A tyrosine on a loop of bacterial glutaredoxin 2 is the landmark of this site. On one side of it lies a helix that mixes acidic and hydrophobic side chains, and beyond that a strand rich in charges. The binder is a 119-residue nanobody.

Target sequence: MGSTFLILYSKPGCHLCEGLQEKLTQVNQPKFILEIRDITTREDWFAVYQYEIPVLCQKLQDREKPLPRLSPRASVKQLEQMLQKYLI

Starting nanobody: QVQLQESGGGLVQAGGSLRLSCAASGFTVSRNPMGWYRQAPGKEREFVAAISRPGIPSYADSVKGRFTISRDNAKNTVYLQMNSLKPEDTAVYYCAAYLITGGFLETYWGQGTQVTVSS

Here is the predicted structure of the unmutated complex.
């Protein structure tokens, strides 16, 4: 299997984004490469995502698959379980 | 079928105004982010304006204060009111829709409408 790529749409000062990013750094399985997209650096990302962040997507070649949103109180284990269930 | 049809382009003198329309079918504009982009000859397509899912507009710095994006949910149509036009606004203008189709985020484009601003 090839590498798994995730995208986190985020911005500076987004506490929910920071919390999810910290949990992602603690995930042991599955393995993935994480790209952080700061929506303030692209006007189109800002327009689409400013009221939706954090948004976590799987990147599949030229497509993005939004992953389910978890409660901010969700544990790292719950995050791992979601990833194991929904990653393609 | 998702379709976007732009209209309202044309030739206008600098300082003038145009109103672009984007009629949408196959989805509801009130529930999806919509945008306007433009492409001048020899340049990459660039962001102009967007209206978010909740209806909040955002603009490129180069058009702030001159352009207004809006939507008419009853007509399933998005508008771009362009005032105080400058020759550098000359471009093909494209309507874009940001949809989740089959579980994937997709951007849908219209065919474009030409705007030409003469000095």
């Amino acid at each position: 299997m090839g590498s798994t790529f995730l995208i986190l749409y985020s911005k500076p000062g987004c506490h929910l984004c920071e919390g999810l990013q910290e949990k992602l750094t603690q995930v042991n399985q599955p393995k993935f490469i994480l790209e952080i997209r700061d929506i303030t650096t692209r006007e189109d990302w800002f327009a689409v995502y400013q009221y939706e962040i954090p948004v976590l997507c799987q990147k599949l070649q030229d497509r993005e698959k939004p992953l389910p949103r978890l409660s901010p109180r969700a544990s790292v284990k719950q995050l791992e379980q979601m990833l194991q269930k929904y990653l393609i | 079928q998702v379709q976007l049809q732009e209209s309202g382009g044309g030739l206008v003198q600098a300082g003038g105004s145009l109103r672009l329309s984007c009629a949408a079918s196959g989805f509801t504009v009130s529930r999806n982010p919509m945008g306007w982009y433009r492409q001048a000859p020899g340049k990459e397509r660039e962001f102009v304006a967007a209206i978010s899912r909740p209806g909040i507009p955002s603009y490129a710095d180069s058009v702030k204060g001159r352009f207004t994006i809006s939507r008419d949910n009853a007509k399933n149509t998005v508008y771009l009111q362009m005032n105080s036009l400058k020759p550098e606004d000359t471009a093909v203008y494209y309507c874009a829709a940001y949809l989740i189709t089959g579980g994937f985020l997709e951007t849908y484009w219209g065919q474009g409408t030409q705007v030409t601003v003469s000095s």

Nothing here is measured at the bench: the structures, and the verdict on each substitution, are computed predictions. Numbering runs sequentially along each chain, with no antibody scheme, and residues belong to the binder unless I assign them to the target.

In the starting model, Ser52, Pro54 and Ile56 of CDR2 gather around target Tyr51, while Arg53 pairs with target Glu52. Pro33, Phe47, Ser58 and Tyr98 meet the helix, and CDR3 runs along the strand. Each mutant is built on and compared with the incumbent, the best design so far.

## Ser52Tyr + Phe104Ile

The predicted grip of the Ser52Tyr + Phe104Ile mutant on the target loosens. Phe104 lies across target Leu60, Arg63 and Lys65, whereas the shorter isoleucine reaches only the arginine. Tyrosine at 52 leaves target Tyr51 for target Ala47 and Gln50, the binder shifts, and Ser58 loses its hydrogen bond to that glutamine. Either substitution could be responsible.

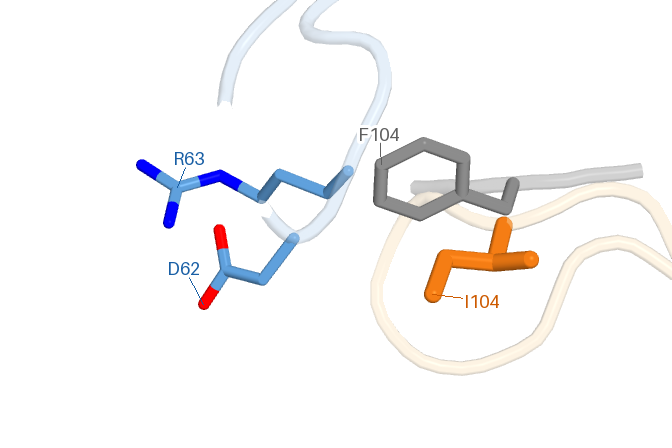
Phe104Ile by target Asp62 and Arg63, with the old binder laid onto the new pose, the old side chain gray, the new one orange and target residues blue. Dashes in these pictures mark polar contacts in a single prediction; the discussion ignores those that don't recur across predictions.

## Phe104Tyr + Leu105Trp

With Phe104Tyr + Leu105Trp in place, predicted binding is far weaker than for the incumbent. Originally, Leu105 rests against target Glu64 and their backbones share a hydrogen bond. The mutant cannot be placed reliably, so there are no new contacts to read. An extra hydroxyl next to a bulky indole may be too much for this stretch of CDR3.

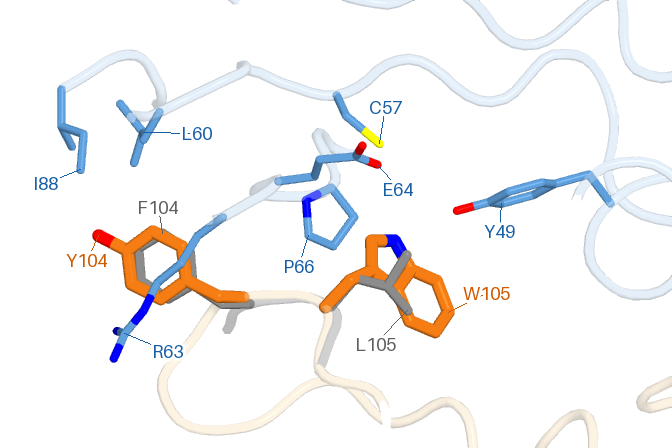
Phe104Tyr + Leu105Trp with target Tyr49, Leu60, Arg63, Glu64 and Pro66.

## Leu105Arg

The way I see it, Leu105Arg is a gain for predicted binding. Arginine keeps the backbone hydrogen bond to target Glu64 but gives up leucine's packing there. Phe47 also loses target Asp44, and Ser58 loses target Ala47 and Gln50, so the contacts don't explain the gain. A positive charge near a glutamate might help, although no salt bridge appears. This mutant becomes the incumbent.

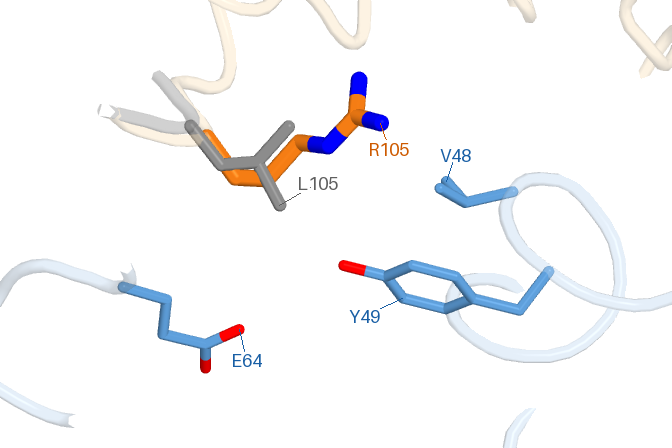
Leu105Arg beside target Val48, Tyr49 and Glu64.

## Arg105His

With Arg105His, the binder is predicted to hold the target less firmly. The backbone bond survives, and the ring adds packing against target Tyr49, Glu64 and Pro66. Touching more of the target is evidently no guarantee of improvement. Histidine is mostly neutral, so the lost charge is one possible cause. Arg105 stays.

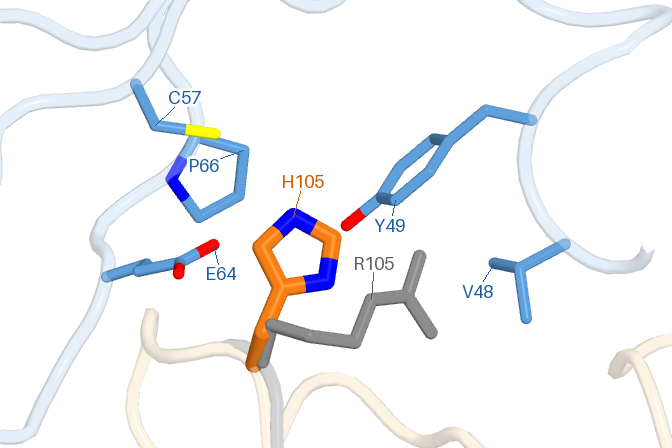
Arg105His among target Tyr49, Glu64 and Pro66.

## Ile56Phe + Phe104Glu

Ile56Phe + Phe104Glu: a far worse binder in the prediction, with no trustworthy arrangement of the complex. Glutamate might look like a match for target Arg63 and Lys65, but it cannot offer the broad nonpolar face that phenylalanine lays against them and target Leu60. A ring at 56 could also crowd target Tyr51, where isoleucine fits.

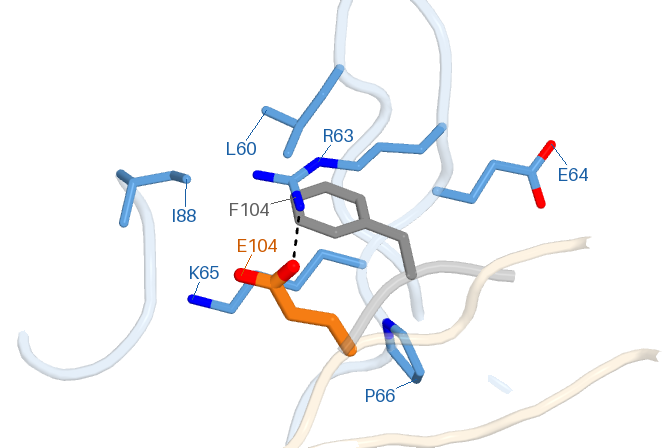
Phe104Glu with target Leu60, Arg63 and Lys65.

## Pro33Val + Tyr98Thr

The modelled grip of the Pro33Val + Tyr98Thr mutant loosens. Both positions still touch target Val48, but Pro54 comes away from target Tyr51. New contacts, Tyr37 with target Asp44 and an Arg105 hydrogen bond to target Tyr49, do not compensate. Proline's rigidity or tyrosine's breadth may help seat the binder on the helix.

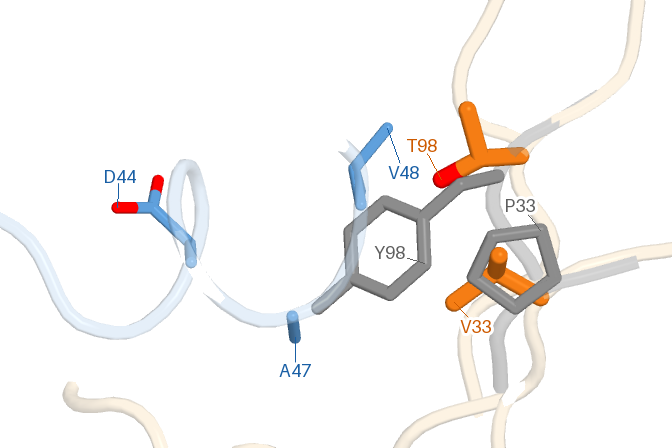
Pro33Val + Tyr98Thr facing target Asp44, Ala47 and Val48.

## Ser52His + Phe104Lys

With Ser52His + Phe104Lys in place, computed binding is far weaker than for the incumbent, and the binder's position becomes uncertain. Lysine swaps the aromatic ring for a positive charge near target Arg63 and Lys65, which plausibly repel it. Histidine meanwhile needs more room than serine beside target Tyr51. The two effects can't be separated.

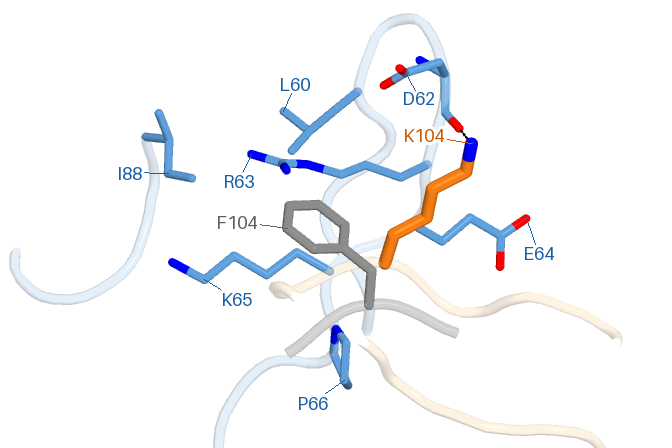
Phe104Lys with target Leu60, Asp62, Arg63 and Lys65.

## Arg31Asp + Arg105Leu

As I read the prediction, Arg31Asp + Arg105Leu is a large loss for binding. Leucine keeps the backbone bond and leans on target Glu64 and Pro66, but it undoes the earlier improvement. Position 31 in CDR1 makes no lasting contact with either side chain. Trading two positive charges for a neutral residue and an acid may hurt at a distance, given the acidic residues around this site.

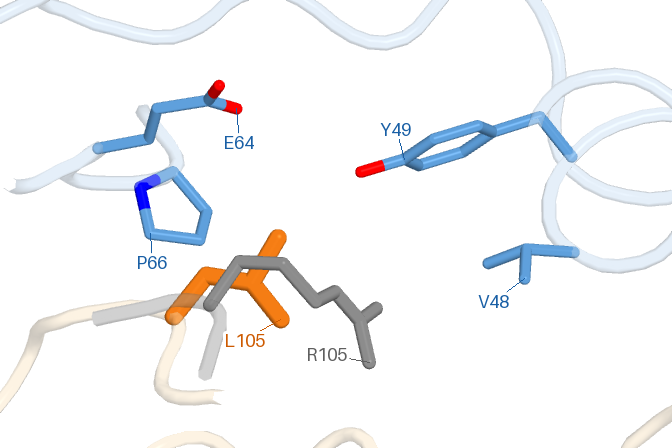
Arg105Leu near target Tyr49, Glu64 and Pro66.

## Pro54Leu + Glu106Trp

With Pro54Leu + Glu106Trp, the binder is expected to hold the target much less firmly. Tryptophan lies against target Arg63 but cannot reproduce glutamate's salt bridge to it. Leu54 still meets target Tyr51, Phe104 gains target Ile88, and Pro33 loses target Val48. I suspect the broken charge pair, though this mutant doesn't isolate it.

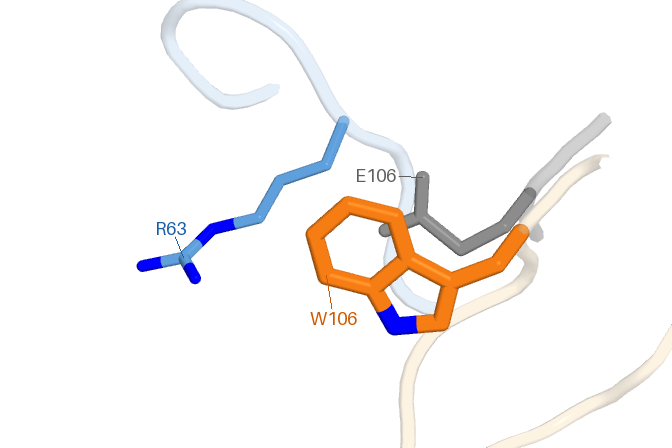
Glu106Trp next to target Arg63.

## Tyr98His + Arg105Lys

Tyr98His + Arg105Lys: a worse binder, as computed. The lysine looks attractive, adding a salt bridge to target Glu64, a hydrogen bond to target Tyr49 and packing against target Pro66, while His98 stays on target Val48. The cost could lie in the smaller ring at 98, or in framework Asp61 sitting near the like charge of target Glu43. The contacts leave it open.

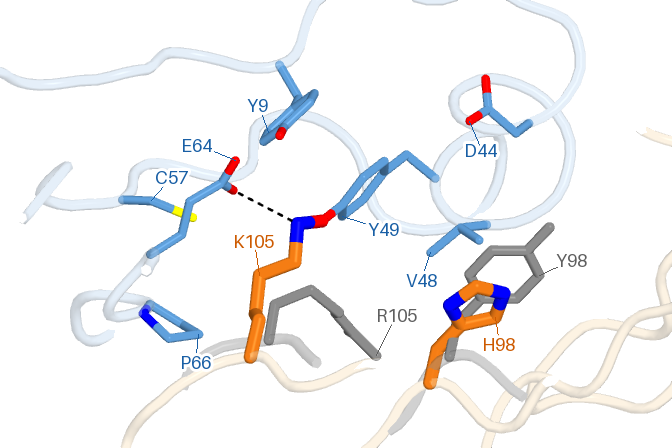
Tyr98His + Arg105Lys with target Val48, Tyr49, Glu64 and Pro66.

## Arg53Tyr + Arg105Lys

The predicted grip of the Arg53Tyr + Arg105Lys mutant loosens sharply. Lysine again bonds to target Tyr49 and Glu64, and Phe47 and Ser58 recover their starting contacts. In CDR2, however, Tyr53 only grazes target Glu52, where arginine forms a salt bridge, and both Ser52 and Pro54 let go of target Tyr51. That wider disturbance may outweigh the additions.

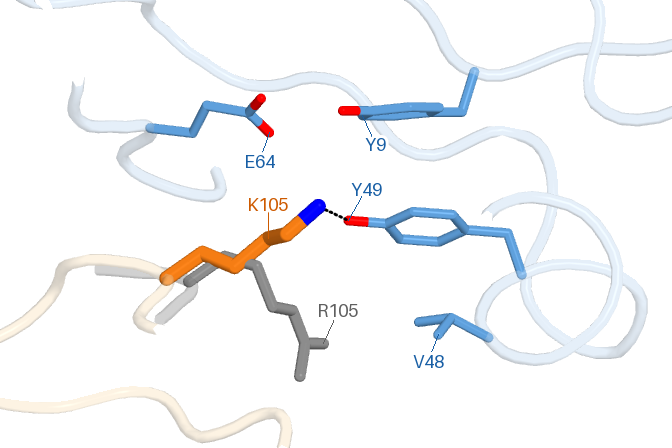
Arg105Lys with target Tyr9, Val48, Tyr49 and Glu64.

## Ser52Ala + Thr101Val

With Ser52Ala + Thr101Val in place, predicted binding is stronger than for the incumbent. The contacts give no clear reason: Ala52 sits against target Tyr51 as serine does, and Val101, like threonine, merely brushes target Arg63. Each substitution removes a hydroxyl with little change in size, which may make it cheaper to shed water on binding. Both are carried forward alongside Arg105.

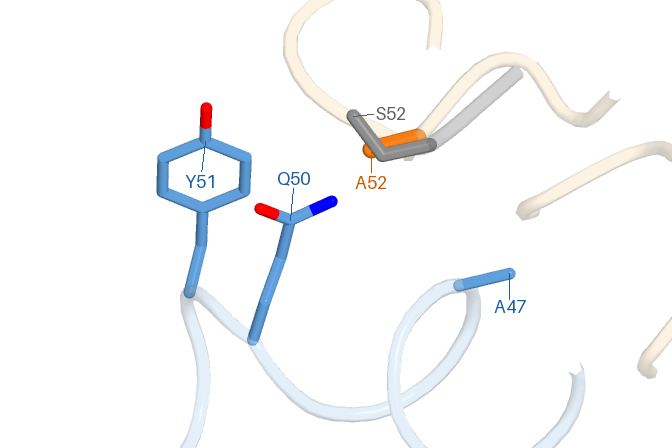
Ser52Ala beside target Ala47, Gln50 and Tyr51.

## Pro54Val + Ser58Met

To my eye, Pro54Val + Ser58Met is a gain for modelled binding. Ser58 has no stable partner in the incumbent, whereas methionine reaches target Glu43, Phe46 and Ala47. A long, flexible, nonpolar side chain should suit this helix face. Val54 maintains the contact with target Tyr51, and Ala50 eases off target Ala47. Methionine makes the more visible change, but the gain belongs to the pair, and both join the incumbent.

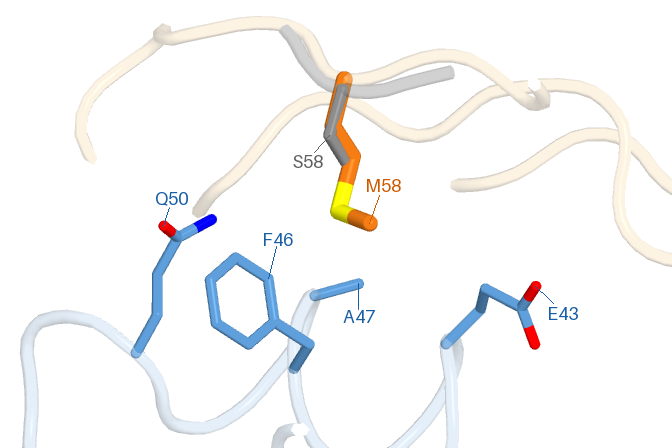
Ser58Met with target Glu43, Phe46, Ala47 and Gln50.

## Arg53Lys

With Arg53Lys, the binder is predicted to hold the target about as firmly. Lysine hardly reaches target Glu52, so the salt bridge disappears at no evident cost. That suggests a nearby positive charge is enough, and that the missing bridge alone doesn't account for the Arg53Tyr + Arg105Lys result. The incumbent keeps its arginine.

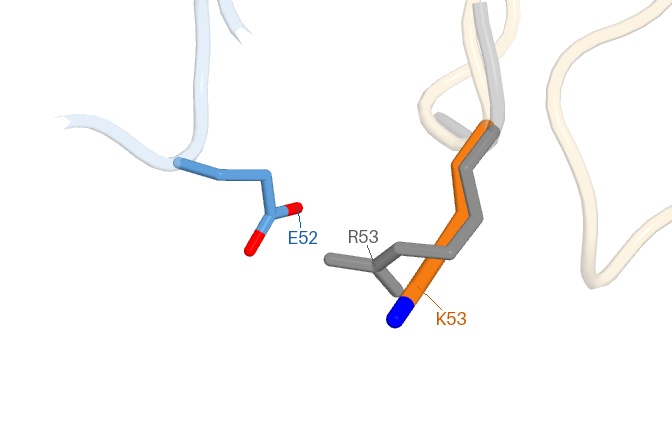
Arg53Lys opposite target Glu52.

## Tyr98His + Gly103Trp

Tyr98His + Gly103Trp: a worse binder by prediction. Gly103 only skims the strand, while tryptophan presses against target Lys65 and Ile88. His98 retains target Val48, which Arg105 now touches too. The added packing doesn't explain a loss. CDR3 may need glycine's backbone freedom, or histidine may be a poor stand-in for tyrosine, since both mutants carrying it fall behind.

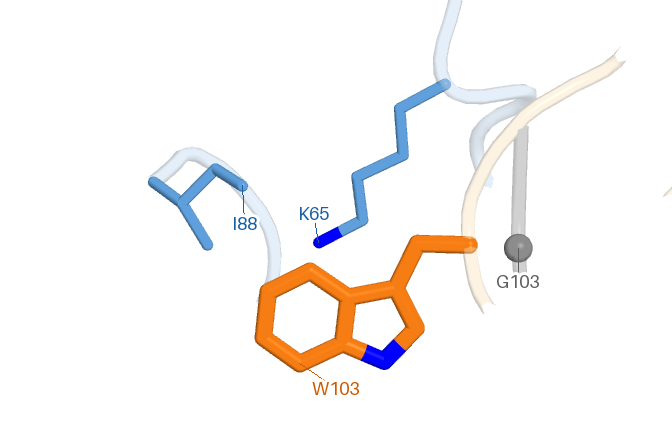
Gly103Trp by target Lys65 and Ile88.

## Pro33Lys

The computed grip of the Pro33Lys mutant loosens greatly. Lysine preserves the packing on target Val48, hydrogen bonds to its backbone and forms a salt bridge with target Glu52. Tyr37 and Phe47 gain helix contacts as well. Yet Val54 parts from target Tyr51, just as position 54 does in the mutant carrying Pro33Val. I infer that this CDR1 proline helps keep CDR2 seated on the tyrosine.

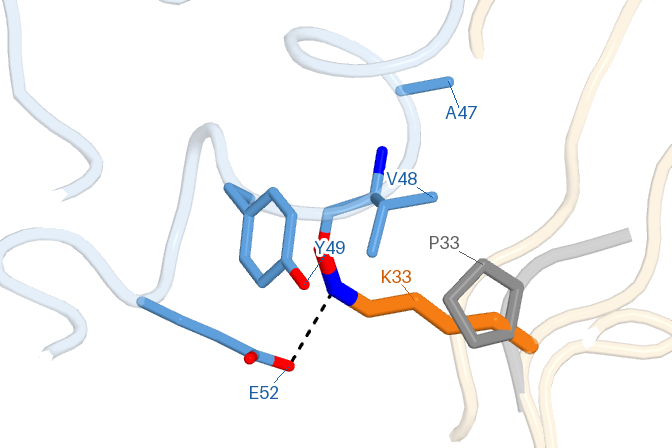
Pro33Lys with target Ala47, Val48, Tyr49 and Glu52.

## Ala50Leu + Arg105Met

With Ala50Leu + Arg105Met in place, expected binding is far weaker than for the incumbent. Leucine turns a glancing contact with target Ala47 into real packing, but Ala52 loses target Tyr51, as though the extra bulk props CDR2 away. Methionine keeps the backbone bond and lies against target Tyr49 and Glu64, without arginine's charge. Both could contribute.

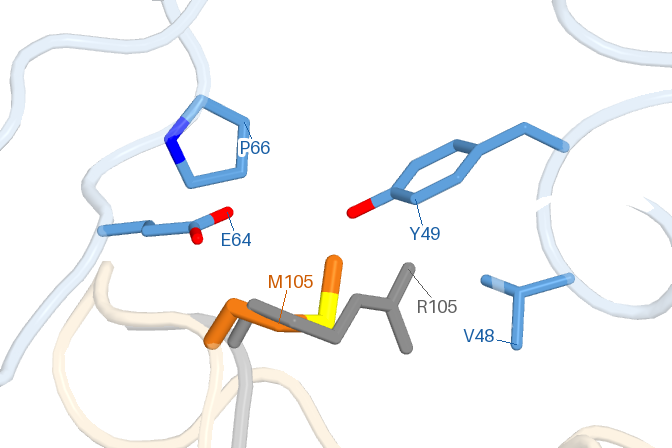
Arg105Met near target Tyr49, Glu64 and Pro66.

## Arg53Tyr + Arg105Lys in a different background

The way I see it, Arg53Tyr + Arg105Lys on this incumbent is a heavy loss for predicted binding. Tyr53 again forfeits the salt bridge and scarcely meets target Glu52. Lysine keeps the backbone bond and rests on target Glu64, now without a salt bridge. The contacts with target Tyr51 survive here, so losing them cannot be the whole reason this pair fares badly.

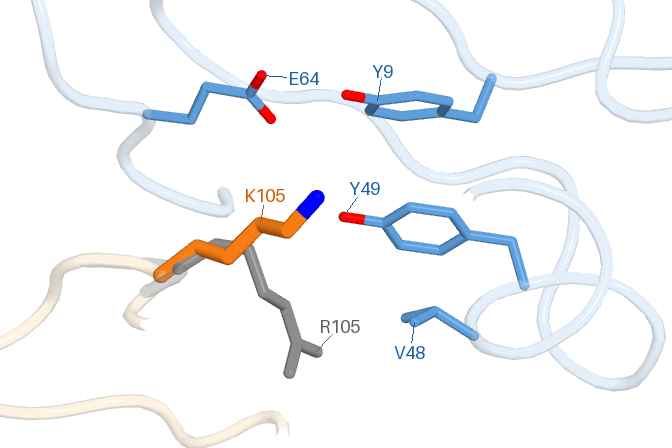
Arg105Lys alongside target Tyr9, Val48, Tyr49 and Glu64.

## Phe104Ser + Arg105Val

With Phe104Ser + Arg105Val, the binder is predicted to hold the target far less firmly, and no dependable model of the complex emerges. Serine is presumably too small and polar to cover target Leu60, Arg63 and Lys65. Valine removes the charge and puts a branched side chain on the residue whose backbone bonds to target Glu64.

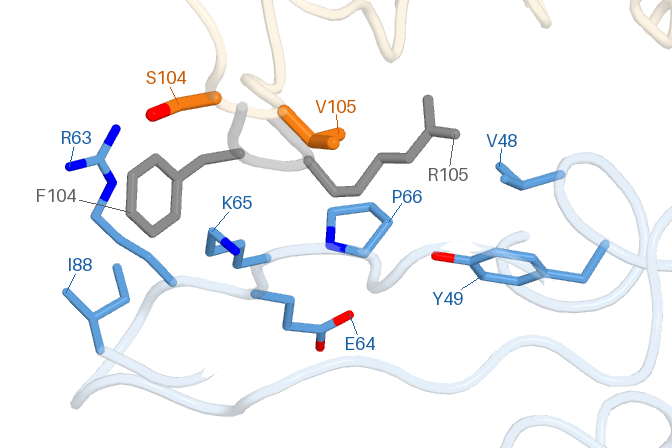
Phe104Ser + Arg105Val laid onto the earlier design's pose, with target Tyr49, Arg63, Glu64 and Lys65.

## What this target wants

The best design is the incumbent established by Pro54Val + Ser58Met. In all it carries Ser52Ala + Pro54Val + Ser58Met + Thr101Val + Leu105Arg. It is predicted to bind far better than the start, and its interface is modelled with confidence.

Final nanobody: QVQLQESGGGLVQAGGSLRLSCAASGFTVSRNPMGWYRQAPGKEREFVAAIARVGIPMYADSVKGRFTISRDNAKNTVYLQMNSLKPEDTAVYYCAAYLIVGGFRETYWGQGTQVTVSS

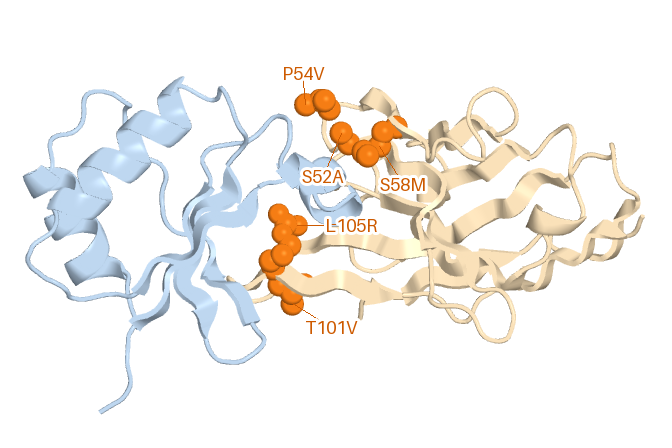
The final complex, with the target pale blue, the binder pale orange and the side chains that differ from the start as orange spheres.

Around target Tyr51, the predictions favor a compact nonpolar cradle of Ala52, Val54 and Ile56, with arginine or lysine at 53 near target Glu52. Along the helix they favor Pro33 and Tyr98 on target Val48, Phe47 on target Glu43, and the long reach of Met58 across target Glu43, Phe46 and Ala47.

On the strand, they favor phenylalanine at 104. Every mutant replacing it does worse, although each also carries a second substitution. Nonpolar Ile100 covers target Pro66, acidic Glu106 pairs with target Arg63, and Val101 sits at the fringe. Position 105 bonds through its backbone to target Glu64, and arginine there beats both leucine and histidine in direct comparisons.

The predictions argue against lysine at 33 and, with the caution due to paired substitutions, against bulk at 50, 52 or 103, tyrosine at 53, smaller residues at 98 and removing the acid at 106. They also give little reason to chase extra contacts for their own sake, since several mutants add hydrogen bonds or salt bridges and are still predicted to bind more weakly.